Q: The target is a SUF system Fe-S cluster assembly protein from Pseudomonadota: MNETLTPYIKKPEGADDKPIESGARPRTPEELRPDIVDALRTVYDPEIPVNIYDLGLIYNFEIDEDYFVDVSMTLTAPGCPVAETFPGIVENAVKSVVGVSDARVELTFDPPWTMDNMSEEAKLELGMI

The starting design is a 63-residue minibinder: MSLRMAAQIYYAGYFRRRYIMFEREMREVRARGGSDEEYQSLKLIYRLFRMFYEYLMEFLAQN

The two are predicted to dock like this:
């Protein structure tokens, strides 16, 4: 009945888990940031039909010199039943980026998420501005 | 009808259906004697969807 209650990956048209290195040169950690953002945009919240990056669930991420990615994220509600599976799904999405060696996701509720965390694009899509 | 208004109408309906569903689940938890923790978790989600619904309805009421 509630098929949207599980975090899911909704990839851009024609995309899959294949490495993004066709025609690409090796990149610095800073150069990987757009690809990591794109990967985060493939992960959708099951409660609010918006990708987690535009929903504002990613508080920050850091990429070290060994291409390890630390992600700090939250959920729209701390009691969400999917909290147990969300970090793993996000870790896998980030790990799929060509050049990323590994990823770790830390879930935090400080500060708590609010509607103001949403990007303008997400708010426009939902009719909120 | 503008694209913004169409989005407002669509998502107001979506969030309304969602908070109604969670309100029903909260009542079911009470009816079966479920834990207070389970009930409070559902209530937070219910409040989130209701907040979105009410926010969108303010726009629609002004138009």
């Amino acid at each position: 009945m509630n098929e949207t209650l599980t975090p899911y990956i909704k990839k851009p048209e024609g995309a899959d888990d294949k490495p993004i290195e066709s025609g690409a040169r090796p990149r610095t950690p800073e150069e990987l940031r757009p690809d990591i953002v794109d990967a985060l945009r493939t992960v959708y919240d099951p409660e609010i039909p918006v990708n987690i990056y535009d929903l504002g669930l990613i508080y920050n991420f850091e990429i070290d010199e060994d291409y390890f990615v630390d992600v700090s994220m939250t959920l729209t509600a701390p009691g969400c039943p999917v909290a147990e599976t969300f970090p793993g799904i996000v870790e896998n999405a980030v790990k799929s980026v060509v050049g990323v060696s590994d990823a770790r996701v830390e879930l935090t509720f400080d500060p708590p998420w609010t509607m103001d965390n949403m990007s303008e694009e997400a708010k426009l899509e939902l009719g909120m501005i | 009808m503008s694209l913004r208004m169409a989005a407002q109408i669509y998502y107001a309906g979506y969030f309304r259906r969602r908070y109604i569903m969670f309100e029903r689940e909260m009542r079911e938890v009470r009816a079966r004697g479920g834990s207070d923790e389970e009930y409070q978790s559902l209530k937070l989600i219910y409040r989130l969807f209701r907040m979105f619904y009410e926010y969108l309805m303010e726009f629609l009421a002004q138009n």

Where does it sit?

A: Two binder helices cover a site made largely of target loops, including acidic Glu47 and hydrophobic Ile48, Trp113 and Met128. Every structure and binding effect here is computed, not measured.

Q: Call the best design so far the parent. Is complex formation favoured or disfavoured by R4L?

A: Disfavoured, by prediction. Arg4, in binder helix 1, rests against target Ile129. Leucine is shorter and uncharged, but this design has no reliable pose, so the cause is unclear.

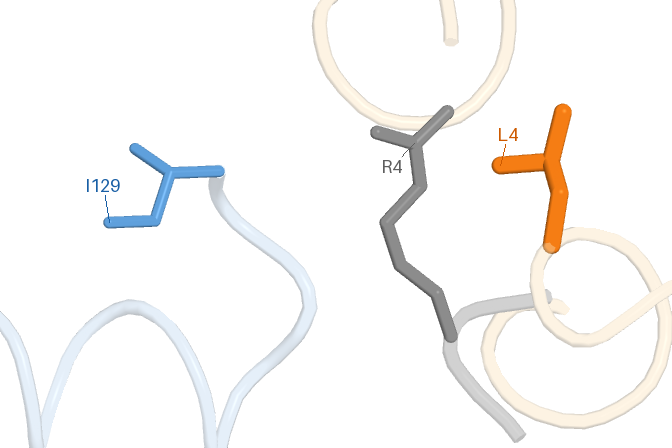
R4L laid onto the parent's pose near target Ile129, with the old side chain gray, the new one orange and target residues blue. Only one of the repeated predictions is pictured each time, with dashes for its possible hydrogen bonds; only those that persist from model to model count as bonds in the text.

Q: If the parent acquires Y55F, which way does binding move?

A: Predicted binding stays flat. In helix 2, phenylalanine keeps Tyr55's contacts with target Met115 and Met128 but loses its hydrogen bond to the Met128 backbone, suggesting the hydroxyl is dispensable. Ties leave the parent unchanged.

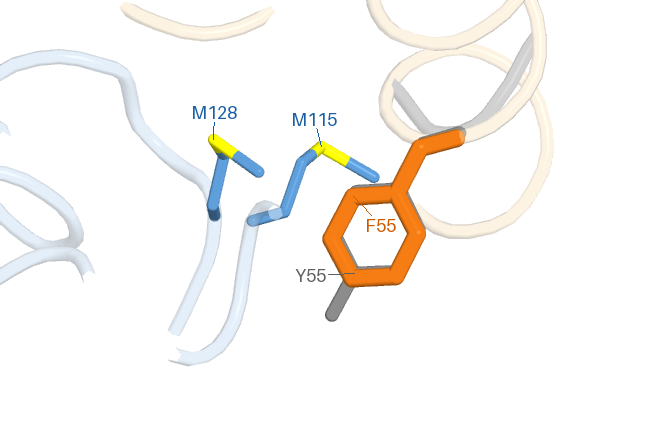
Y55F beside target Met115 and Met128.

Q: Do F15V, F22K and F52L make it bind better?

A: No, it is predicted to bind worse. The parent's Phe15 meets target Ile48, Phe22 meets target Glu47, and Phe52 spans a hydrophobic patch around target Met115. Removing three rings may cost packing, but the pose is uncertain and no mutation can be singled out.

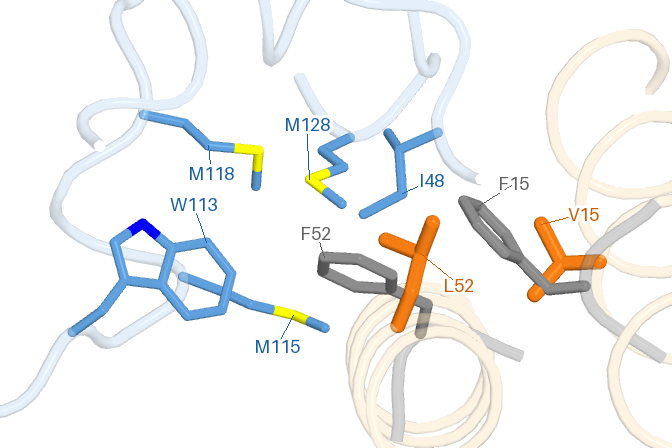
F52L and F15V with target Ile48, Trp113, Met115, Met118 and Met128.

Q: Does Y14W outperform the parent?

A: No, they are expected to perform alike. Binder Tyr14 touches target Pro49 and hydrogen-bonds to the Glu47 backbone. Tryptophan might offer similar packing, though its placement is unresolved.

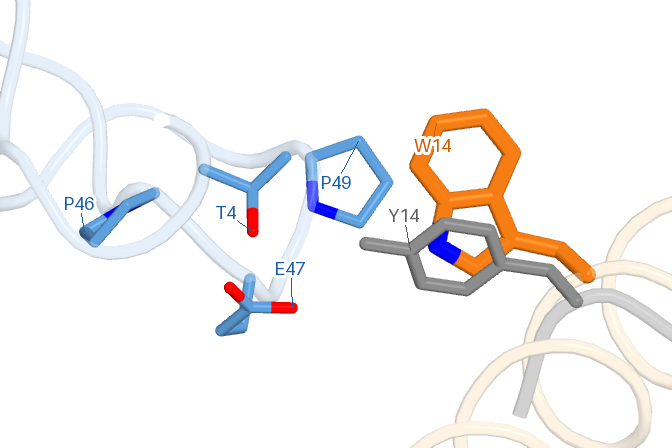
Y14W with target Thr4, Pro46, Glu47 and Pro49.

Q: Do R4L, M21T and Y55A weaken or strengthen binding?

A: They weaken modelled binding. Binder Met21 has no lasting target contact, while alanine removes the ring lying against target Met115 and Met128. No dependable pose emerges, and R4L is unfavourable alone, so the ring's importance remains open.

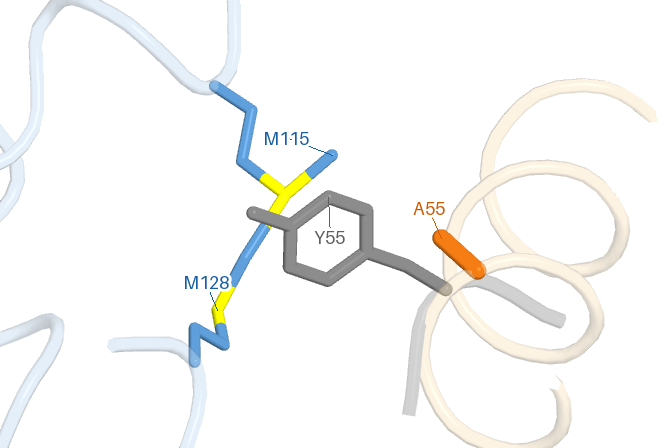
Y55A laid onto the parent's pose near target Met115 and Met128.

Q: Is complex formation favoured by Y14N, L48R and F49R?

A: It is predicted to be disfavoured. In the parent, Tyr14 meets target Pro49, Leu48 meets target Thr76 and Trp113, and Phe49 meets target Glu47. Adjacent arginines may be costly to bury here, but without a trustworthy pose that is conjecture.

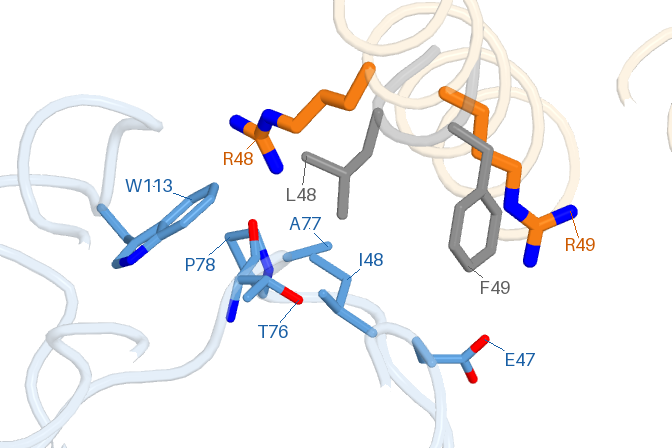
L48R and F49R laid onto the parent's pose near target Glu47, Ile48, Thr76 and Trp113.

Q: Which way would binding move with F49Q?

A: Sharply upward, by prediction, making this the parent. Glutamine only grazes target Glu47 and Ile48, so the benefit may come from taking a greasy ring off a carboxylate. Binder Phe15, Ile45 and Leu48 gain contacts with target Pro49, Glu47 and Ile48 respectively, although binder Tyr14 loses its hydrogen bond.

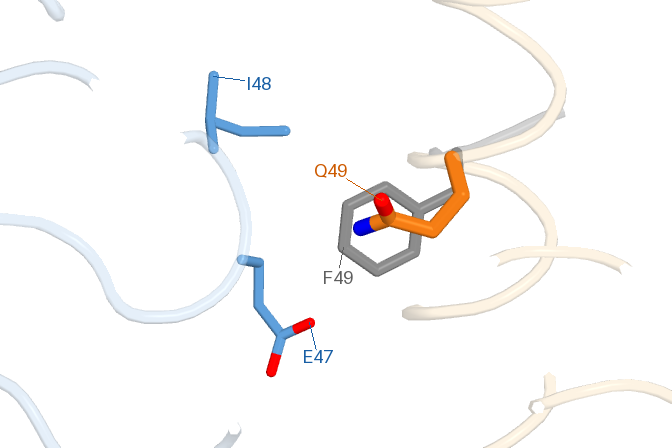
F49Q beside target Glu47 and Ile48.

Q: Do A7P, Y11N and F15S improve binding?

A: No, computed binding is far worse, with no reliable pose. Binder Ala7 only brushes the target, but proline may disrupt its helix. The other mutations remove rings that cover target Leu126, Ile48 and Pro49. Any of these could contribute.

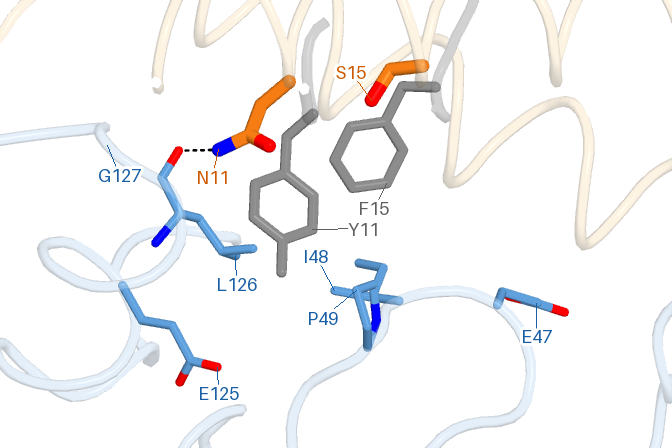
Y11N and F15S with target Ile48, Pro49 and Leu126.

Q: Does F59L outperform the parent?

A: Yes, in the prediction, and it is kept. Both side chains touch target Met128, and the smaller leucine may fit more easily. The contacts do not explain the gain, since some disappear, including binder Tyr55's hydrogen bond.

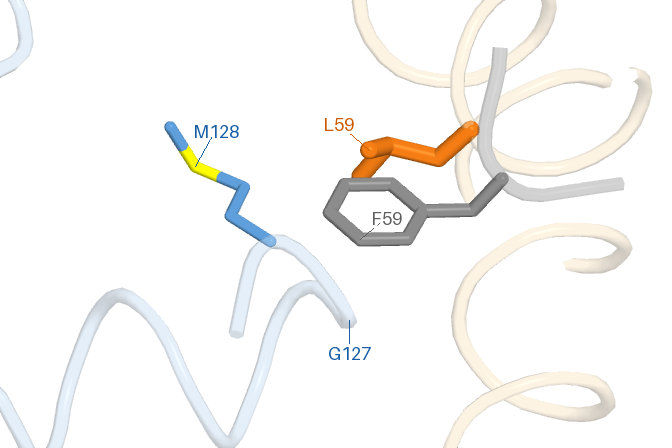
F59L beside target Gly127 and Met128.

Q: Does L59Y weaken or strengthen binding?

A: It greatly weakens predicted binding. Tyrosine lies against target Ile129 instead of Met128, and the return of binder Tyr55's hydrogen bond does not compensate. Leucine beats both aromatics, suggesting that a bulky ring fits poorly here.

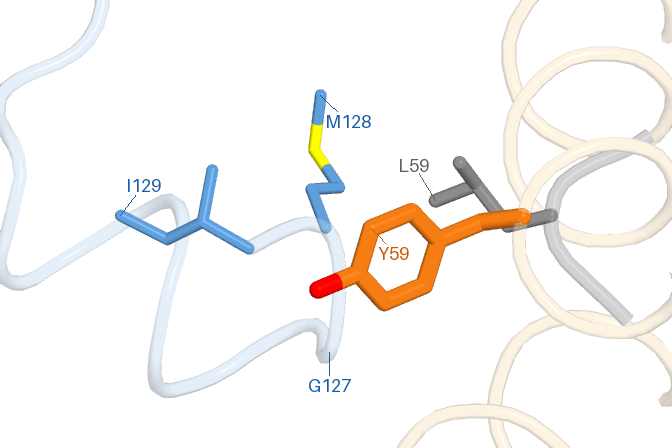
L59Y with target Gly127, Met128 and Ile129.

Q: Do A7K and F22Y favour or disfavour the complex?

A: They are expected to favour it, and both carry forward. Lysine reaches further than alanine, hydrogen-bonding to the target's Leu124 backbone and lying along Glu125 and Gly127. The parent's Phe22 touches target Leu5, whereas tyrosine hydrogen-bonds to target Glu47. Binder Tyr11 also gains a bond to target Glu125. Neither mutation can take sole credit.

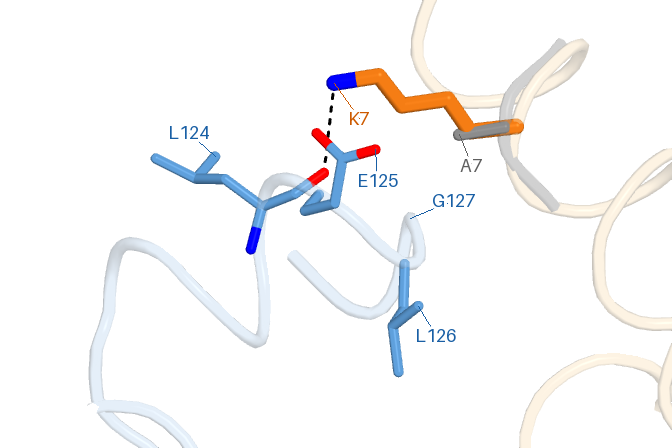
A7K with target Leu124, Glu125, Leu126 and Gly127.

Q: Where would Y14R and M21Q move binding?

A: Probably nowhere, according to the prediction. Arginine preserves the contact with target Pro49, and binder position 21 still has no steady partner. Binder Gln49 gains a hydrogen bond to the target's Glu47 backbone, without evident net benefit.

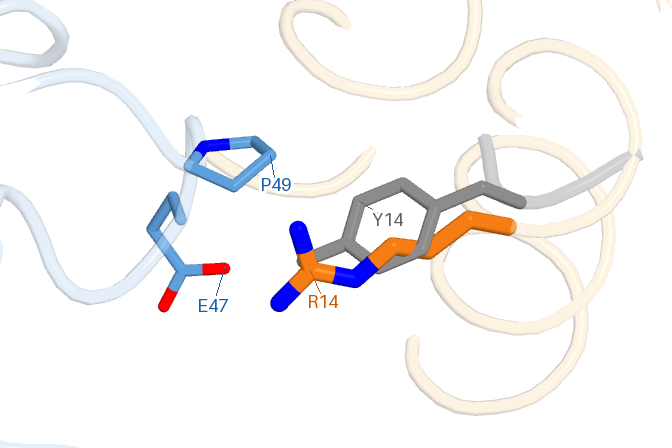
Y14R beside target Glu47 and Pro49.

Q: Does Y55R make it bind better?

A: No, modelled binding stays about the same. Arginine loses target Met128 but still touches Met115, perhaps through its aliphatic stem, so a ring seems optional here.

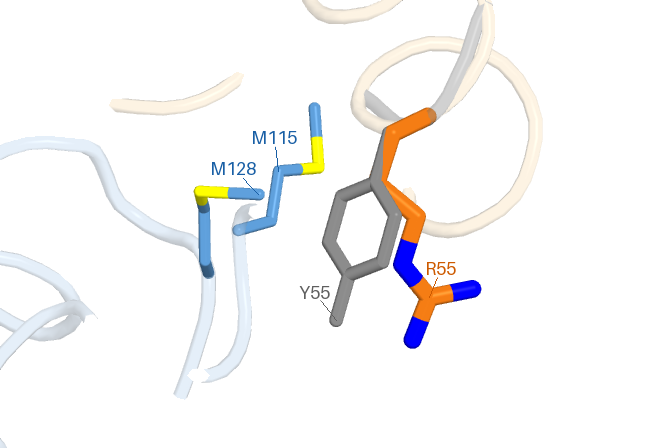
Y55R beside target Met115 and Met128.

Q: Does the design with L44D, I45R and F52L outperform the parent?

A: Yes, it is predicted to, and it becomes the parent. Binder Leu44 only skims the target, whereas aspartate hydrogen-bonds to the target's Gly79 backbone. Arginine keeps isoleucine's contacts with target Glu47 and Cys80 and adds Pro81, and its charge may suit the glutamate. Binder Leu52 covers less than phenylalanine, retaining target Ile48 and Met115. F52L also occurs in a losing design, so its own effect is unknown.

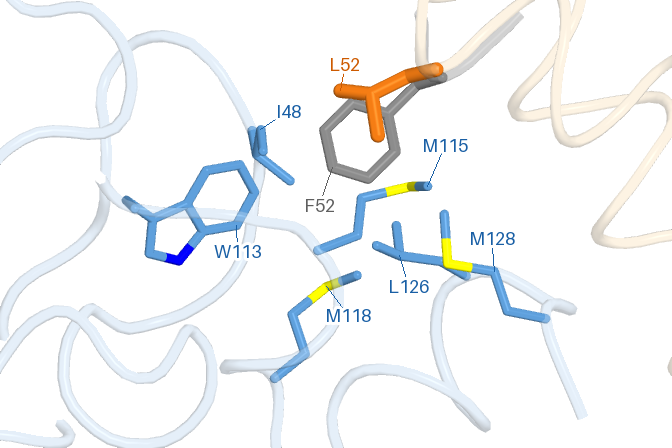
F52L with target Ile48, Trp113, Met115, Met118, Leu126 and Met128.

Q: Does D44H weaken or strengthen binding?

A: Neither; predicted binding is steady. Histidine trades the bond to target Gly79 for packing against Pro78, so that bond appears replaceable.

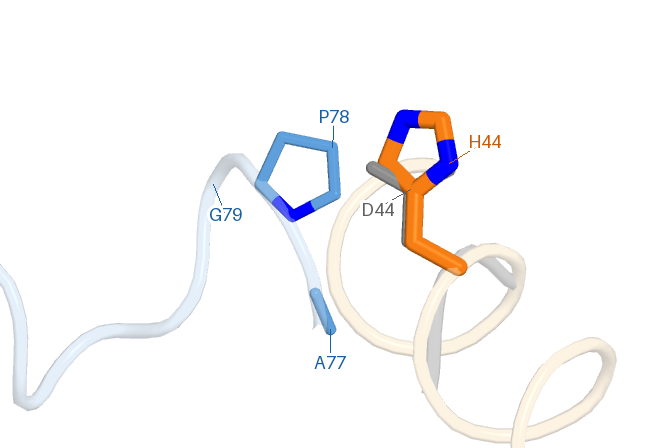
D44H with target Ala77, Pro78 and Gly79.

Q: Is complex formation favoured or disfavoured by Q8V, Y22I and L48K?

A: Strongly disfavoured, by prediction. Valine loses the hydrogen bond to the target's Gly127 backbone, and isoleucine loses the one to Glu47. Lysine leaves target Glu47 and Ile48 for Trp113. Binder Arg18 and Gln49 also lose bonds to target Pro46 and Glu47. Disruption around Glu47 may outweigh the new backbone bonds from binder Arg4 and Lys48, though the mutations' effects cannot be separated.

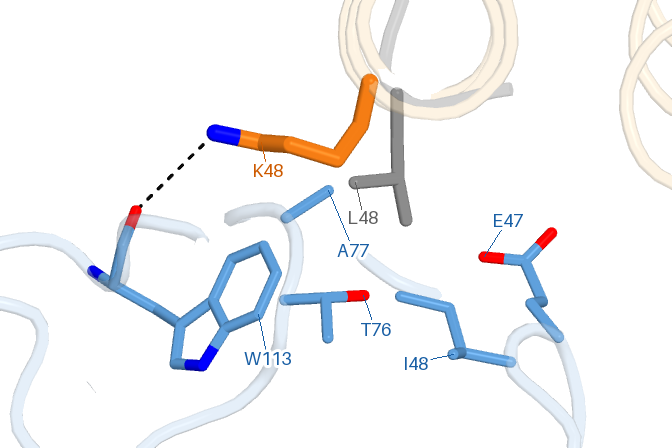
L48K with target Glu47, Ile48, Thr76, Ala77 and Trp113.

Q: Which design is best overall?

A: The one carrying A7K, F22Y, L44D, I45R, F49Q, F52L and F59L: MSLRMAKQIYYAGYFRRRYIMYEREMREVRARGGSDEEYQSLKDRYRLQRMLYEYLMELLAQN

It is predicted to bind far better than the start, with a confidently modelled interface.

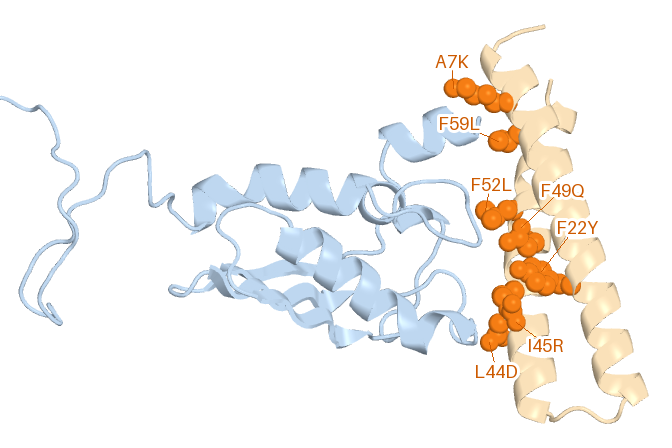
The final complex, with the target pale blue, the binder pale orange and side chains that differ from the start as orange spheres.

Q: What does this target want from a binder?

A: The predictions favour polar partners around target Glu47: binder Gln49, the clearest single gain, alongside hydrogen-bonding Tyr22, salt-bridging Arg18 and nearby Arg45. Binder Lys7, Gln8 and Tyr11 supply hydrogen bonds along target Leu124 to Gly127, with binder Arg4 against target Ile129. Hydrophobic binder residues Leu48, Met51, Leu52, Tyr55 and Leu59 cover target Ile48, Met115 and Met128. Binder positions 14, 44 and 55 tolerate some variety.

The predictions argue against phenylalanine at 49, aromatics at 59 and leucine at 4. Less certainly, since the evidence comes from combined mutations, they also discourage positive charge at 48, proline in helix 1 and stripping that helix of its aromatic rings.